An antibody bound at this site on the acyl carrier protein from Halomonadaceae faced a mixed chemical problem: covering exposed isoleucine and methionine side chains while accommodating the serine hydroxyls and acidic groups around them.

The target sequence was: MNEIKSILINMFEMEEDSISENKTLEELGLDSISIVELQSGLEATLGLPSESLSLMSEMTLEDIENSIERLKNDK

The starting antibody Fv was: VH: QVQLVQSGAEVKKPGASVKVSCKASGYTFTSYPMHWVRQAPGQGLEWMGYINPDSGLTKYAQNFQDRVTMTRDTSISTAYMELSRLRSDDTAVYYCARDKERQGTLVFDYWGQGTTVTVSS VL: DIVMSQSPSSLSASVGDRVTITCKSSQSLYRKRYNINLLAWYQQKPGKSPKLLIYWGNKLESGVPDRFSGSGSGTDFTLTISSLQPEDFATYYCQQPVNNVTFGQGTKLEIK

Predicted structure:
Amino acid sequence: MNEIKSILINMFEMEEDSISENKTLEELGLDSISIVELQSGLEATLGLPSESLSLMSEMTLEDIENSIERLKNDK
Amino acid sequence: QVQLVQSGAEVKKPGASVKVSCKASGYTFTSYPMHWVRQAPGQGLEWMGYINPDSGLTKYAQNFQDRVTMTRDTSISTAYMELSRLRSDDTAVYYCARDKERQGTLVFDYWGQGTTVTVSS
Amino acid sequence: DIVMSQSPSSLSASVGDRVTITCKSSQSLYRKRYNINLLAWYQQKPGKSPKLLIYWGNKLESGVPDRFSGSGSGTDFTLTISSLQPEDFATYYCQQPVNNVTFGQGTKLEIK
């Protein structure tokens, strides 16, 4: 969770106060291309294989964390 | 070789429901969002929504929000689209289409062959 | 929703012609951070599924001939076929992939 928030702040220059775990990526102001950049950054930071996540605009930070946990548990 | 194979044609009466399947092969099913797009006879393409097969999370086009349900069965690499309360203007070919990237880019590189759904009294 | 409008609705052309098809969006599709436009083009032949030609404004999909190109920016986009081949007679759709999907109404390209 903190790593996801840190990436949002550093990559997209988001204000920490604007980041809520119950907002979707779209509500945070991301679109399909910025989600591509976010996913690449998360995969690199967390040591996940390239293209192993599948982020969507309707996902919240909690949904992303759950997807990360599923990847780790599936391997 | 990526392949999306859809279920066969359906004939339905108004008020019924239809459930179309899309079996994926040749790639990691859970890594790519699956979209549904329909095309009425002689008309253009209309996006209905997508499912992330990993999480089961969905996003539906506003016009279908009340009537569409998208699901998947990861054990058989199959996505489903169910449309309820059918009416005659739901007569169309229904396609499944794979998102081009493992991230949801909303651009579709592989399509199923289409499933014709006819709604008539 | 972002409205996509194509022109013309149909056109006739001969093998070897240069063909242009126009697409207009109700909102800018340009993304300055990435220097791309969120726009795709598809080809559909009768009775067949659509085929992706161009994505992100001007990126050619793998396996698509280089006679196809995408251009334009912001709200105005063009698909160009530099030398029309017999297999290019089809209907063409533009598409925005910002946060949902809308298609243009299509442009039917017919043999003259």

All structures and binding effects described here were predicted by computation, and none was measured. Binder residues carry the prefix H: (heavy chain) or L: (light chain) and are numbered sequentially along each chain; target residues have no prefix. Each candidate was made from the baseline, the best design up to that point.

The first candidate carried H:N52S/H:L106I. In CDR-H2, H:Asn52 had hydrogen-bonded to the Ser54 backbone and rested against Met56, while H:Leu106 in CDR-H3 had contacted Ser32. Much weaker binding was computed for the pair. No reliable complex emerged, so neither swap could be singled out.

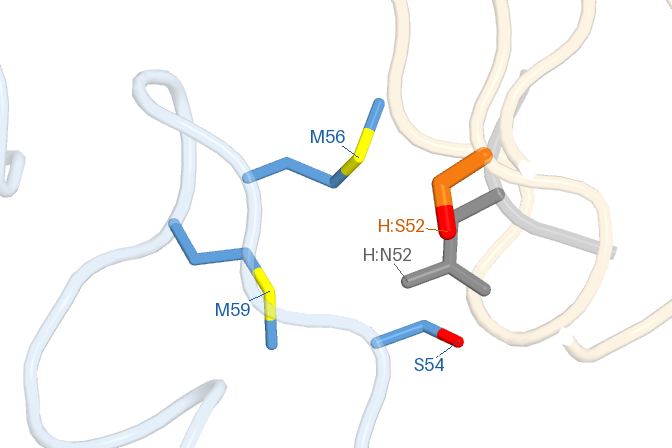
H:N52S is shown with the old side chain in gray, the new one in orange, and target Ser54, Met56 and Met59 in blue. Here and below, any dashes link polar atoms that lie close in one sampled model; only those that persist from model to model count as bonds in the text.

L:P97F replaced a CDR-L3 proline whose backbone hydrogen-bonded to Ser32. The variant's predicted affinity seemed about the same as the baseline's, and the swap was not kept. The bond persisted with phenylalanine, as a main-chain interaction plausibly could.

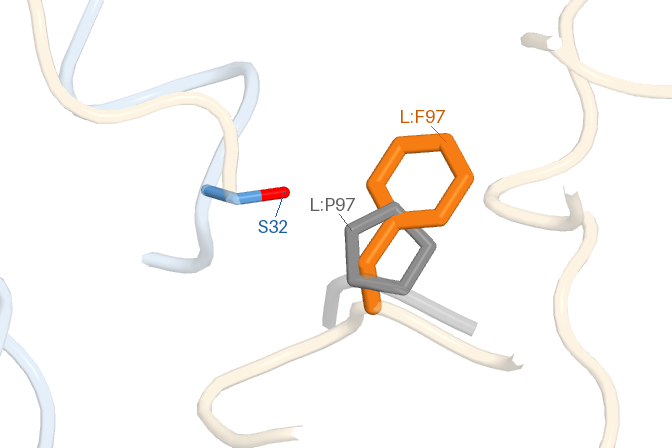
L:P97F is shown beside target Ser32.

H:L57I/L:Y34R altered a CDR-H2 leucine lying against Asp63 and a CDR-L1 tyrosine that contacted Ile33, Ser34 and Glu37, hydrogen-bonding to the last. For this binder, modelled association was disfavored relative to the baseline. H:Ile57 added contact with Glu58. L:Arg34 formed a salt bridge with Glu37 but left Ser34, and neighboring L:Arg33 lost contact with Phe12. The lost packing may have outweighed the new charge pair.

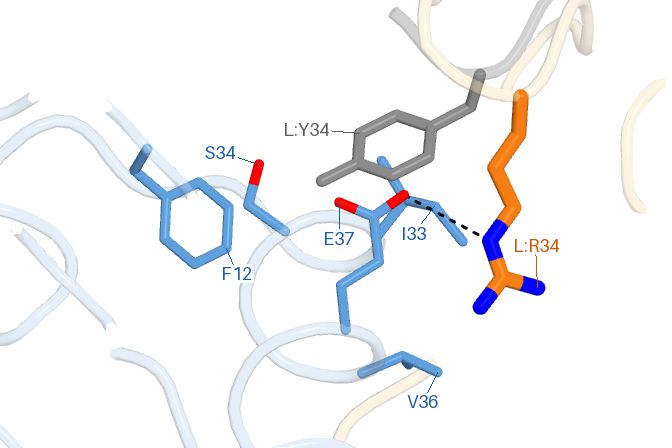
L:Y34R is shown with target Phe12, Ile33, Ser34, Val36 and Glu37.

H:Y50K exchanged a CDR-H2 tyrosine that lay against Met56. Weaker binding was computed. Lysine still reached Met56, but H:Asn52 and H:Arg102 lost their hydrogen bonds to Ser54, and L:Arg33 parted from Phe12. The rigid ring probably helped to position the surrounding interface.

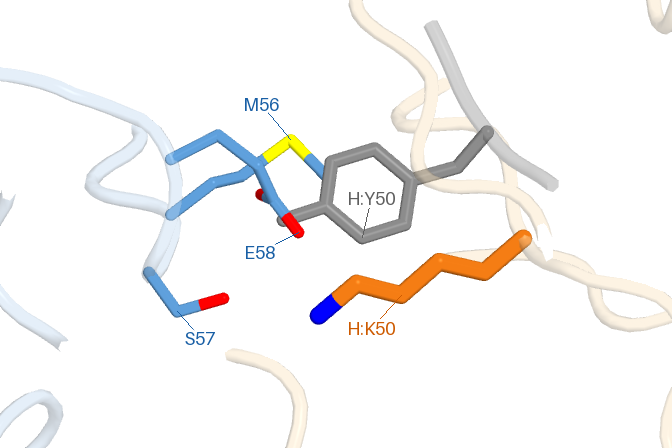
H:Y50K is shown with target Met56, Ser57 and Glu58.

H:S55T/H:E101Y changed a CDR-H2 serine that grazed Arg70 and a CDR-H3 glutamate close to Glu51. Predicted affinity appeared higher, and this candidate became the baseline. H:Tyr101 hydrogen-bonded to Gln39 and the Leu55 backbone and contacted Met56, whereas H:Thr55 only skirted Ser67 and Arg70. Relief of repulsion between carboxylates, together with the new contacts, was a plausible explanation, although the swaps were not tested apart.

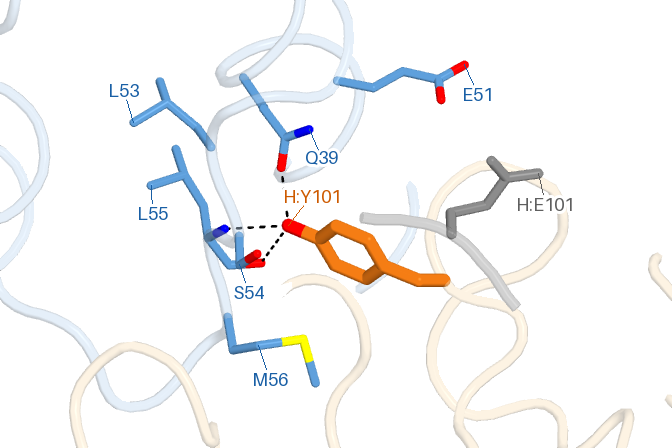
H:E101Y is shown with target Gln39, Glu51 and Leu53 through Met56.

H:Y50K was tried again on this baseline, where the tyrosine contacted Met56 and Glu58 and hydrogen-bonded to Ser57 and Glu58. Association was predicted to be disfavored. Lysine kept only the bond to Ser57, and H:Asn52 again lost its hold on Ser54. A positive charge apparently could not replace the ring, even near an acidic residue.

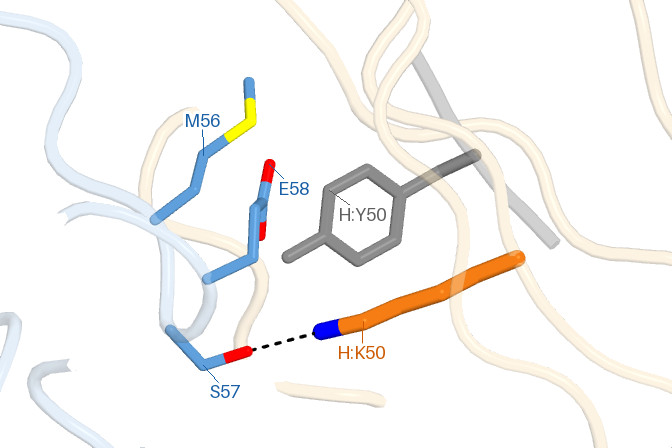
H:Y50K is drawn alongside target Met56, Ser57 and Glu58.

H:L57I, now alone, replaced a leucine touching Glu58 and Asp63. Computed binding was essentially unaltered, and the baseline stood. Isoleucine retained only the Asp63 contact, suggesting that the exact branching of this side chain mattered little.

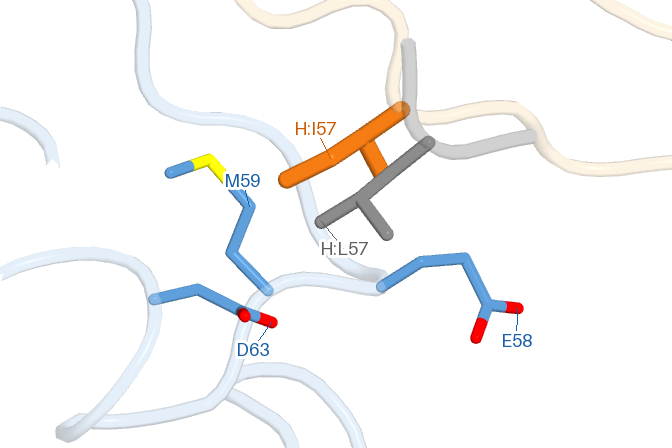
H:L57I is shown with target Glu58, Met59 and Asp63.

H:T105A shortened a CDR-H3 threonine that sat against Ser32 and Met56. The variant's modelled affinity seemed lower than the baseline's. Alanine no longer reached Met56 and scarcely met Ser32, so the swap probably left a gap in the interface.

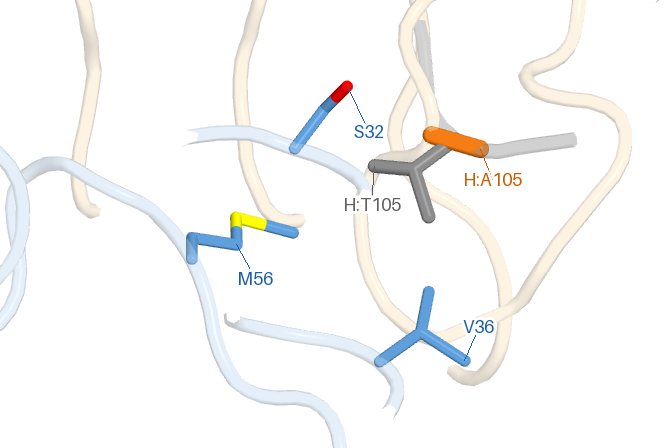
H:T105A is shown with target Ser32, Val36 and Met56.

H:T58S removed a methyl group from a CDR-H2 residue in marginal contact with Glu58. For this binder, predicted association was less favorable than for the baseline. Serine made the same marginal contact, leaving the result unexplained.

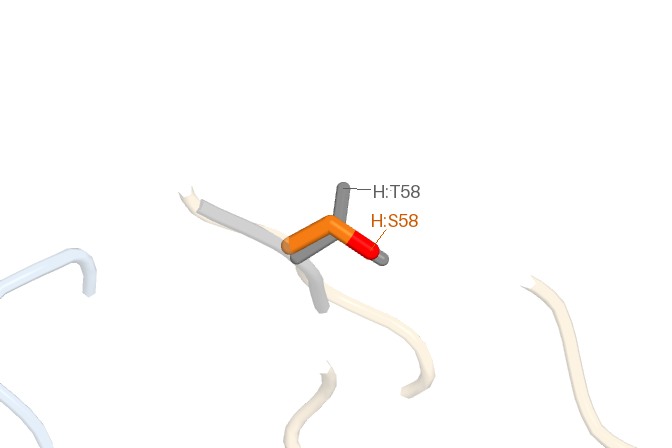
H:T58S is shown with no target residue close enough to be drawn.

H:T55E/H:K59Y changed two CDR-H2 residues: the threonine at the fringe of Ser67 and Arg70, and a lysine that formed a salt bridge with Glu26 and a hydrogen bond with Ser57. Far weaker binding was computed, and the binder could not be placed with confidence. Adding a negative charge while removing a positive one may have suited this acidic surface poorly.

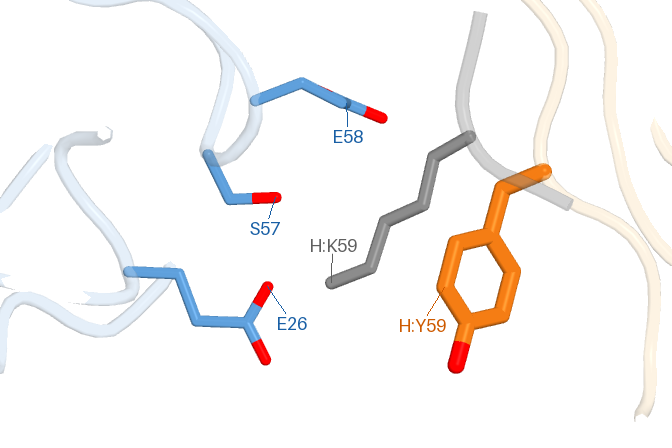
H:K59Y is shown with target Glu26, Ser57 and Glu58.

H:N52L put a similarly sized hydrocarbon in place of the amide bonded to the Ser54 backbone. Expected affinity fell below that of the baseline. Leucine touched Ser54 but could not hydrogen-bond to it, and L:Val98 lost a backbone bond to Ser32. The position seemed to need a suitably placed polar group.

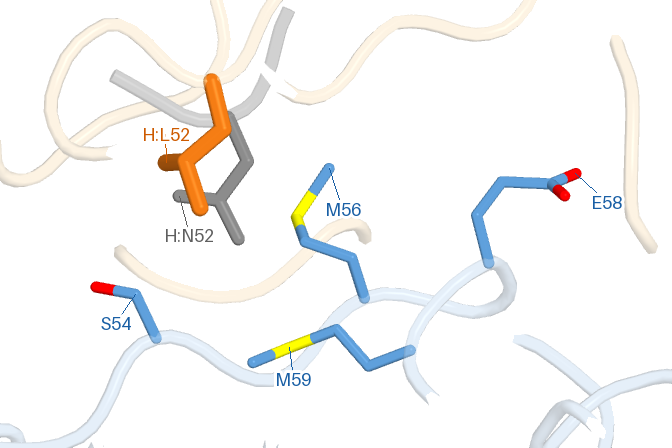
H:N52L is shown with target Ser54, Met56, Glu58 and Met59.

L:Y34R, by itself, replaced the tyrosine that spanned Ile33, Ser34 and Glu37. Modelled association was disfavored relative to the baseline. Arginine again turned the hydrogen bond to Glu37 into a salt bridge and gave up Ser34, suggesting that a flat ring fitted this helix better. Because H:L57I alone had been about neutral, L:Y34R probably also explained their earlier joint result.

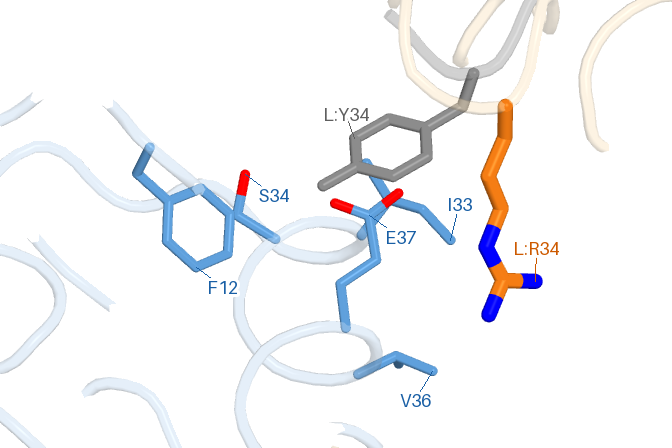
L:Y34R is drawn among target Phe12, Ile33, Ser34, Val36 and Glu37.

L:V98S altered a CDR-L3 valine that hydrogen-bonded to Ser32 through its backbone. The computation gave weaker binding. Serine preserved that bonding, so the contacts did not account for the loss; the branched valine may have supported the shape of the loop.

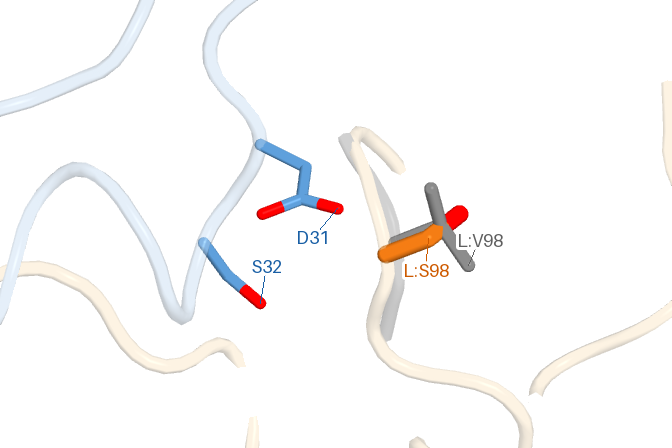
L:V98S is shown with target Asp31 and Ser32.

L:L38Y/L:P97T replaced a CDR-L1 leucine lying against Ile33 and the proline whose backbone bonded to Ser32. Predicted affinity appeared far lower than the baseline's, and no dependable binding geometry was obtained. Tyrosine may have crowded Ile33, but a contribution from threonine could not be excluded, even though phenylalanine had been tolerated in place of the proline.

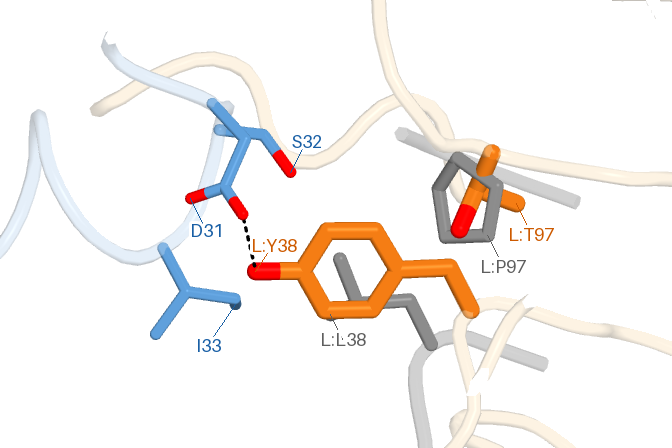
L:L38Y/L:P97T is shown with target Asp31, Ser32 and Ile33.

H:Y101G removed the CDR-H3 side chain that engaged Gln39, Leu55 and Met56. Association was predicted to be favored over the baseline, and the swap was carried forward. Glycine only brushed Val36, and L:Val98 lost a bond to Ser32, but hydrogen bonds appeared elsewhere. In CDR-H1, H:Ser31 reached the Glu51 backbone and H:Tyr32 its side chain, while H:Asn52 bonded to Glu58. Less bulk or greater flexibility probably let CDR-H1 approach the target. Like tyrosine, glycine also avoided the original negative charge near Glu51.

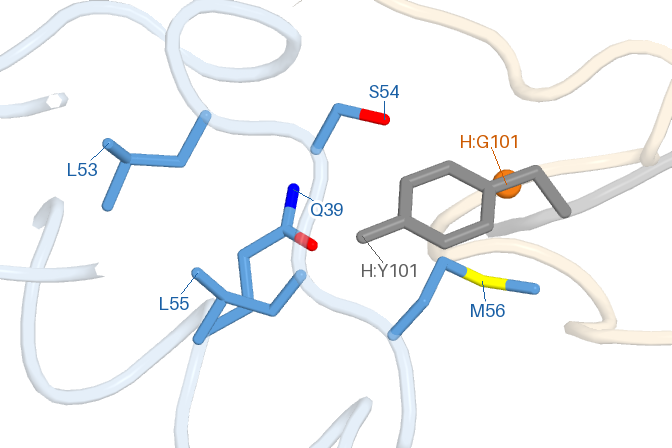
H:Y101G is shown with target Gln39 and Leu53 through Met56.

H:K59Q/L:R33W exchanged two basic residues. H:Lys59 had paired with Glu26 and bonded to Ser57; L:Arg33, in CDR-L1, had paired with Glu37, bonded to the Met11 backbone and leaned on Phe12. Much weaker binding was computed, with no trustworthy model of the complex. Loss of the salt bridges was a likely cause, though the share of each swap was unknown.

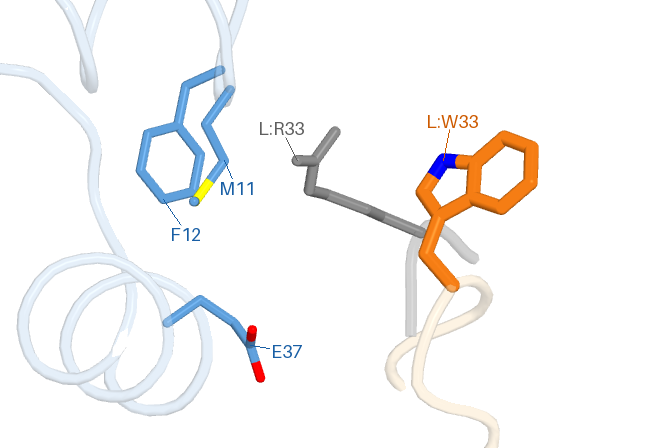
L:R33W is shown with target Met11, Phe12 and Glu37.

H:T55G removed a CDR-H2 side chain that, in the current baseline, rested on Met59. The variant's modelled affinity seemed higher, and it became the baseline. Glycine made only glancing contact with Arg70, but H:Leu57 took over at Met59, H:Asn52 gained a hydrogen bond to the Ser54 side chain, and H:Ser31 traded a bond with Ser54 for one with the Ser52 backbone. H:Tyr50 let go of Glu58. Glycine may have allowed a turn that seated the loop better.

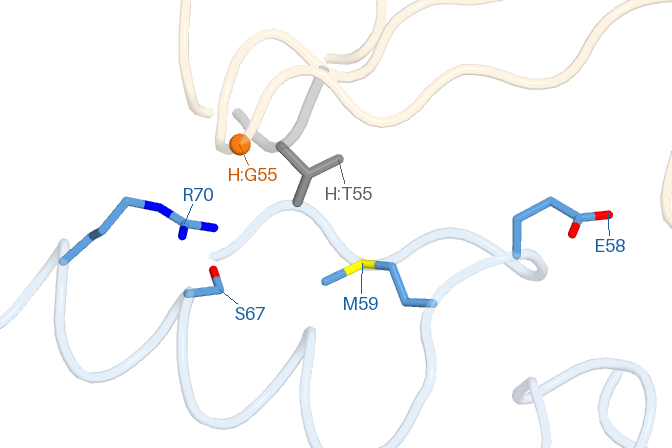
H:T55G is shown with target Glu58, Met59, Ser67 and Arg70.

H:H35F replaced a CDR-H1 histidine that only just reached Met56. For this binder, predicted association was strongly disfavored relative to the baseline. Phenylalanine pressed against Met56 and H:Arg102 gained a salt bridge with Glu51, but H:Ser31 lost its bonds to the Glu51 and Ser52 backbones, and H:Tyr32 its bond to Glu51. The larger, nonpolar ring probably displaced CDR-H1 from its polar partners.

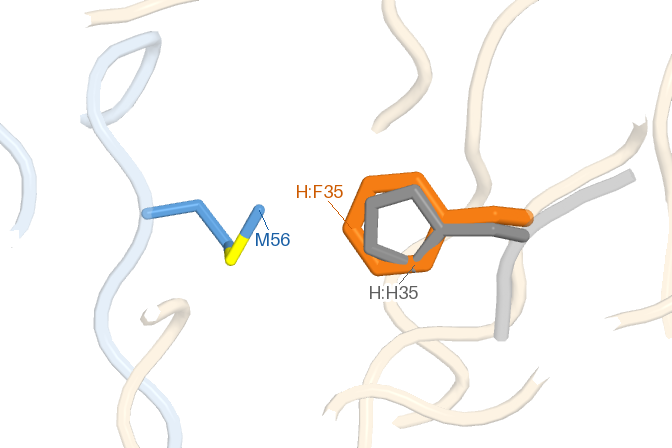
H:H35F is shown beside target Met56.

The best design overall carried H:S55G/H:E101G, reached by way of threonine and tyrosine respectively, and was predicted to bind far better than the starting Fv.

Its sequence was: VH: QVQLVQSGAEVKKPGASVKVSCKASGYTFTSYPMHWVRQAPGQGLEWMGYINPDGGLTKYAQNFQDRVTMTRDTSISTAYMELSRLRSDDTAVYYCARDKGRQGTLVFDYWGQGTTVTVSS VL: DIVMSQSPSSLSASVGDRVTITCKSSQSLYRKRYNINLLAWYQQKPGKSPKLLIYWGNKLESGVPDRFSGSGSGTDFTLTISSLQPEDFATYYCQQPVNNVTFGQGTKLEIK

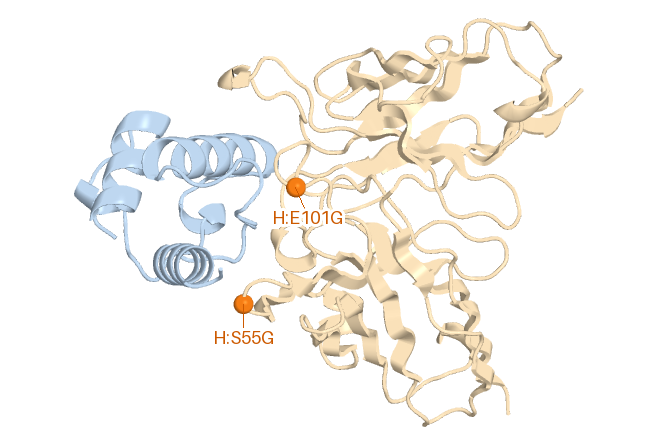
The whole final complex is shown with the target in pale blue, the binder in pale orange, and the changed positions, H:S55G/H:E101G, as orange spheres.

Taken together, the predictions favored a binder that enclosed the target's hydrophobic side chains and satisfied the polar groups around them. In the confidently modelled final interface, Ile33 was surrounded by L:Arg31, L:Tyr34, L:Ile36, L:Leu38 and L:Trp56, and Met56 by H:Pro33, H:Tyr50, H:Asp99, H:Thr105 and H:Leu106. Basic residues met the acids: H:Lys59 paired with Glu26 and Glu58, H:Arg102 with Glu43, L:Arg31 with Asp31, and L:Arg33 with Glu37. H:Asp54 complemented Arg70. H:Ser31, H:Tyr32 and H:Asn52 hydrogen-bonded along the loop from Glu51 to Ser54, and the CDR-L3 backbone held Ser32.

Among the side chains tried, the predictions preferred tyrosine at H:50 and L:34, an amide at H:52, and β-branched residues at H:58, H:105 and L:98. They favored glycine at H:55 and H:101, where giving up direct contacts appeared to let other residues fit better, and they tolerated isoleucine at H:57 and phenylalanine at L:97. They argued against trading the tyrosines at H:50 and L:34 for flexible cations and against phenylalanine at H:35. On the less certain evidence of paired swaps, they also discouraged an acid at H:101, added bulk at L:38, and removal of the positive charges at H:59 and L:33.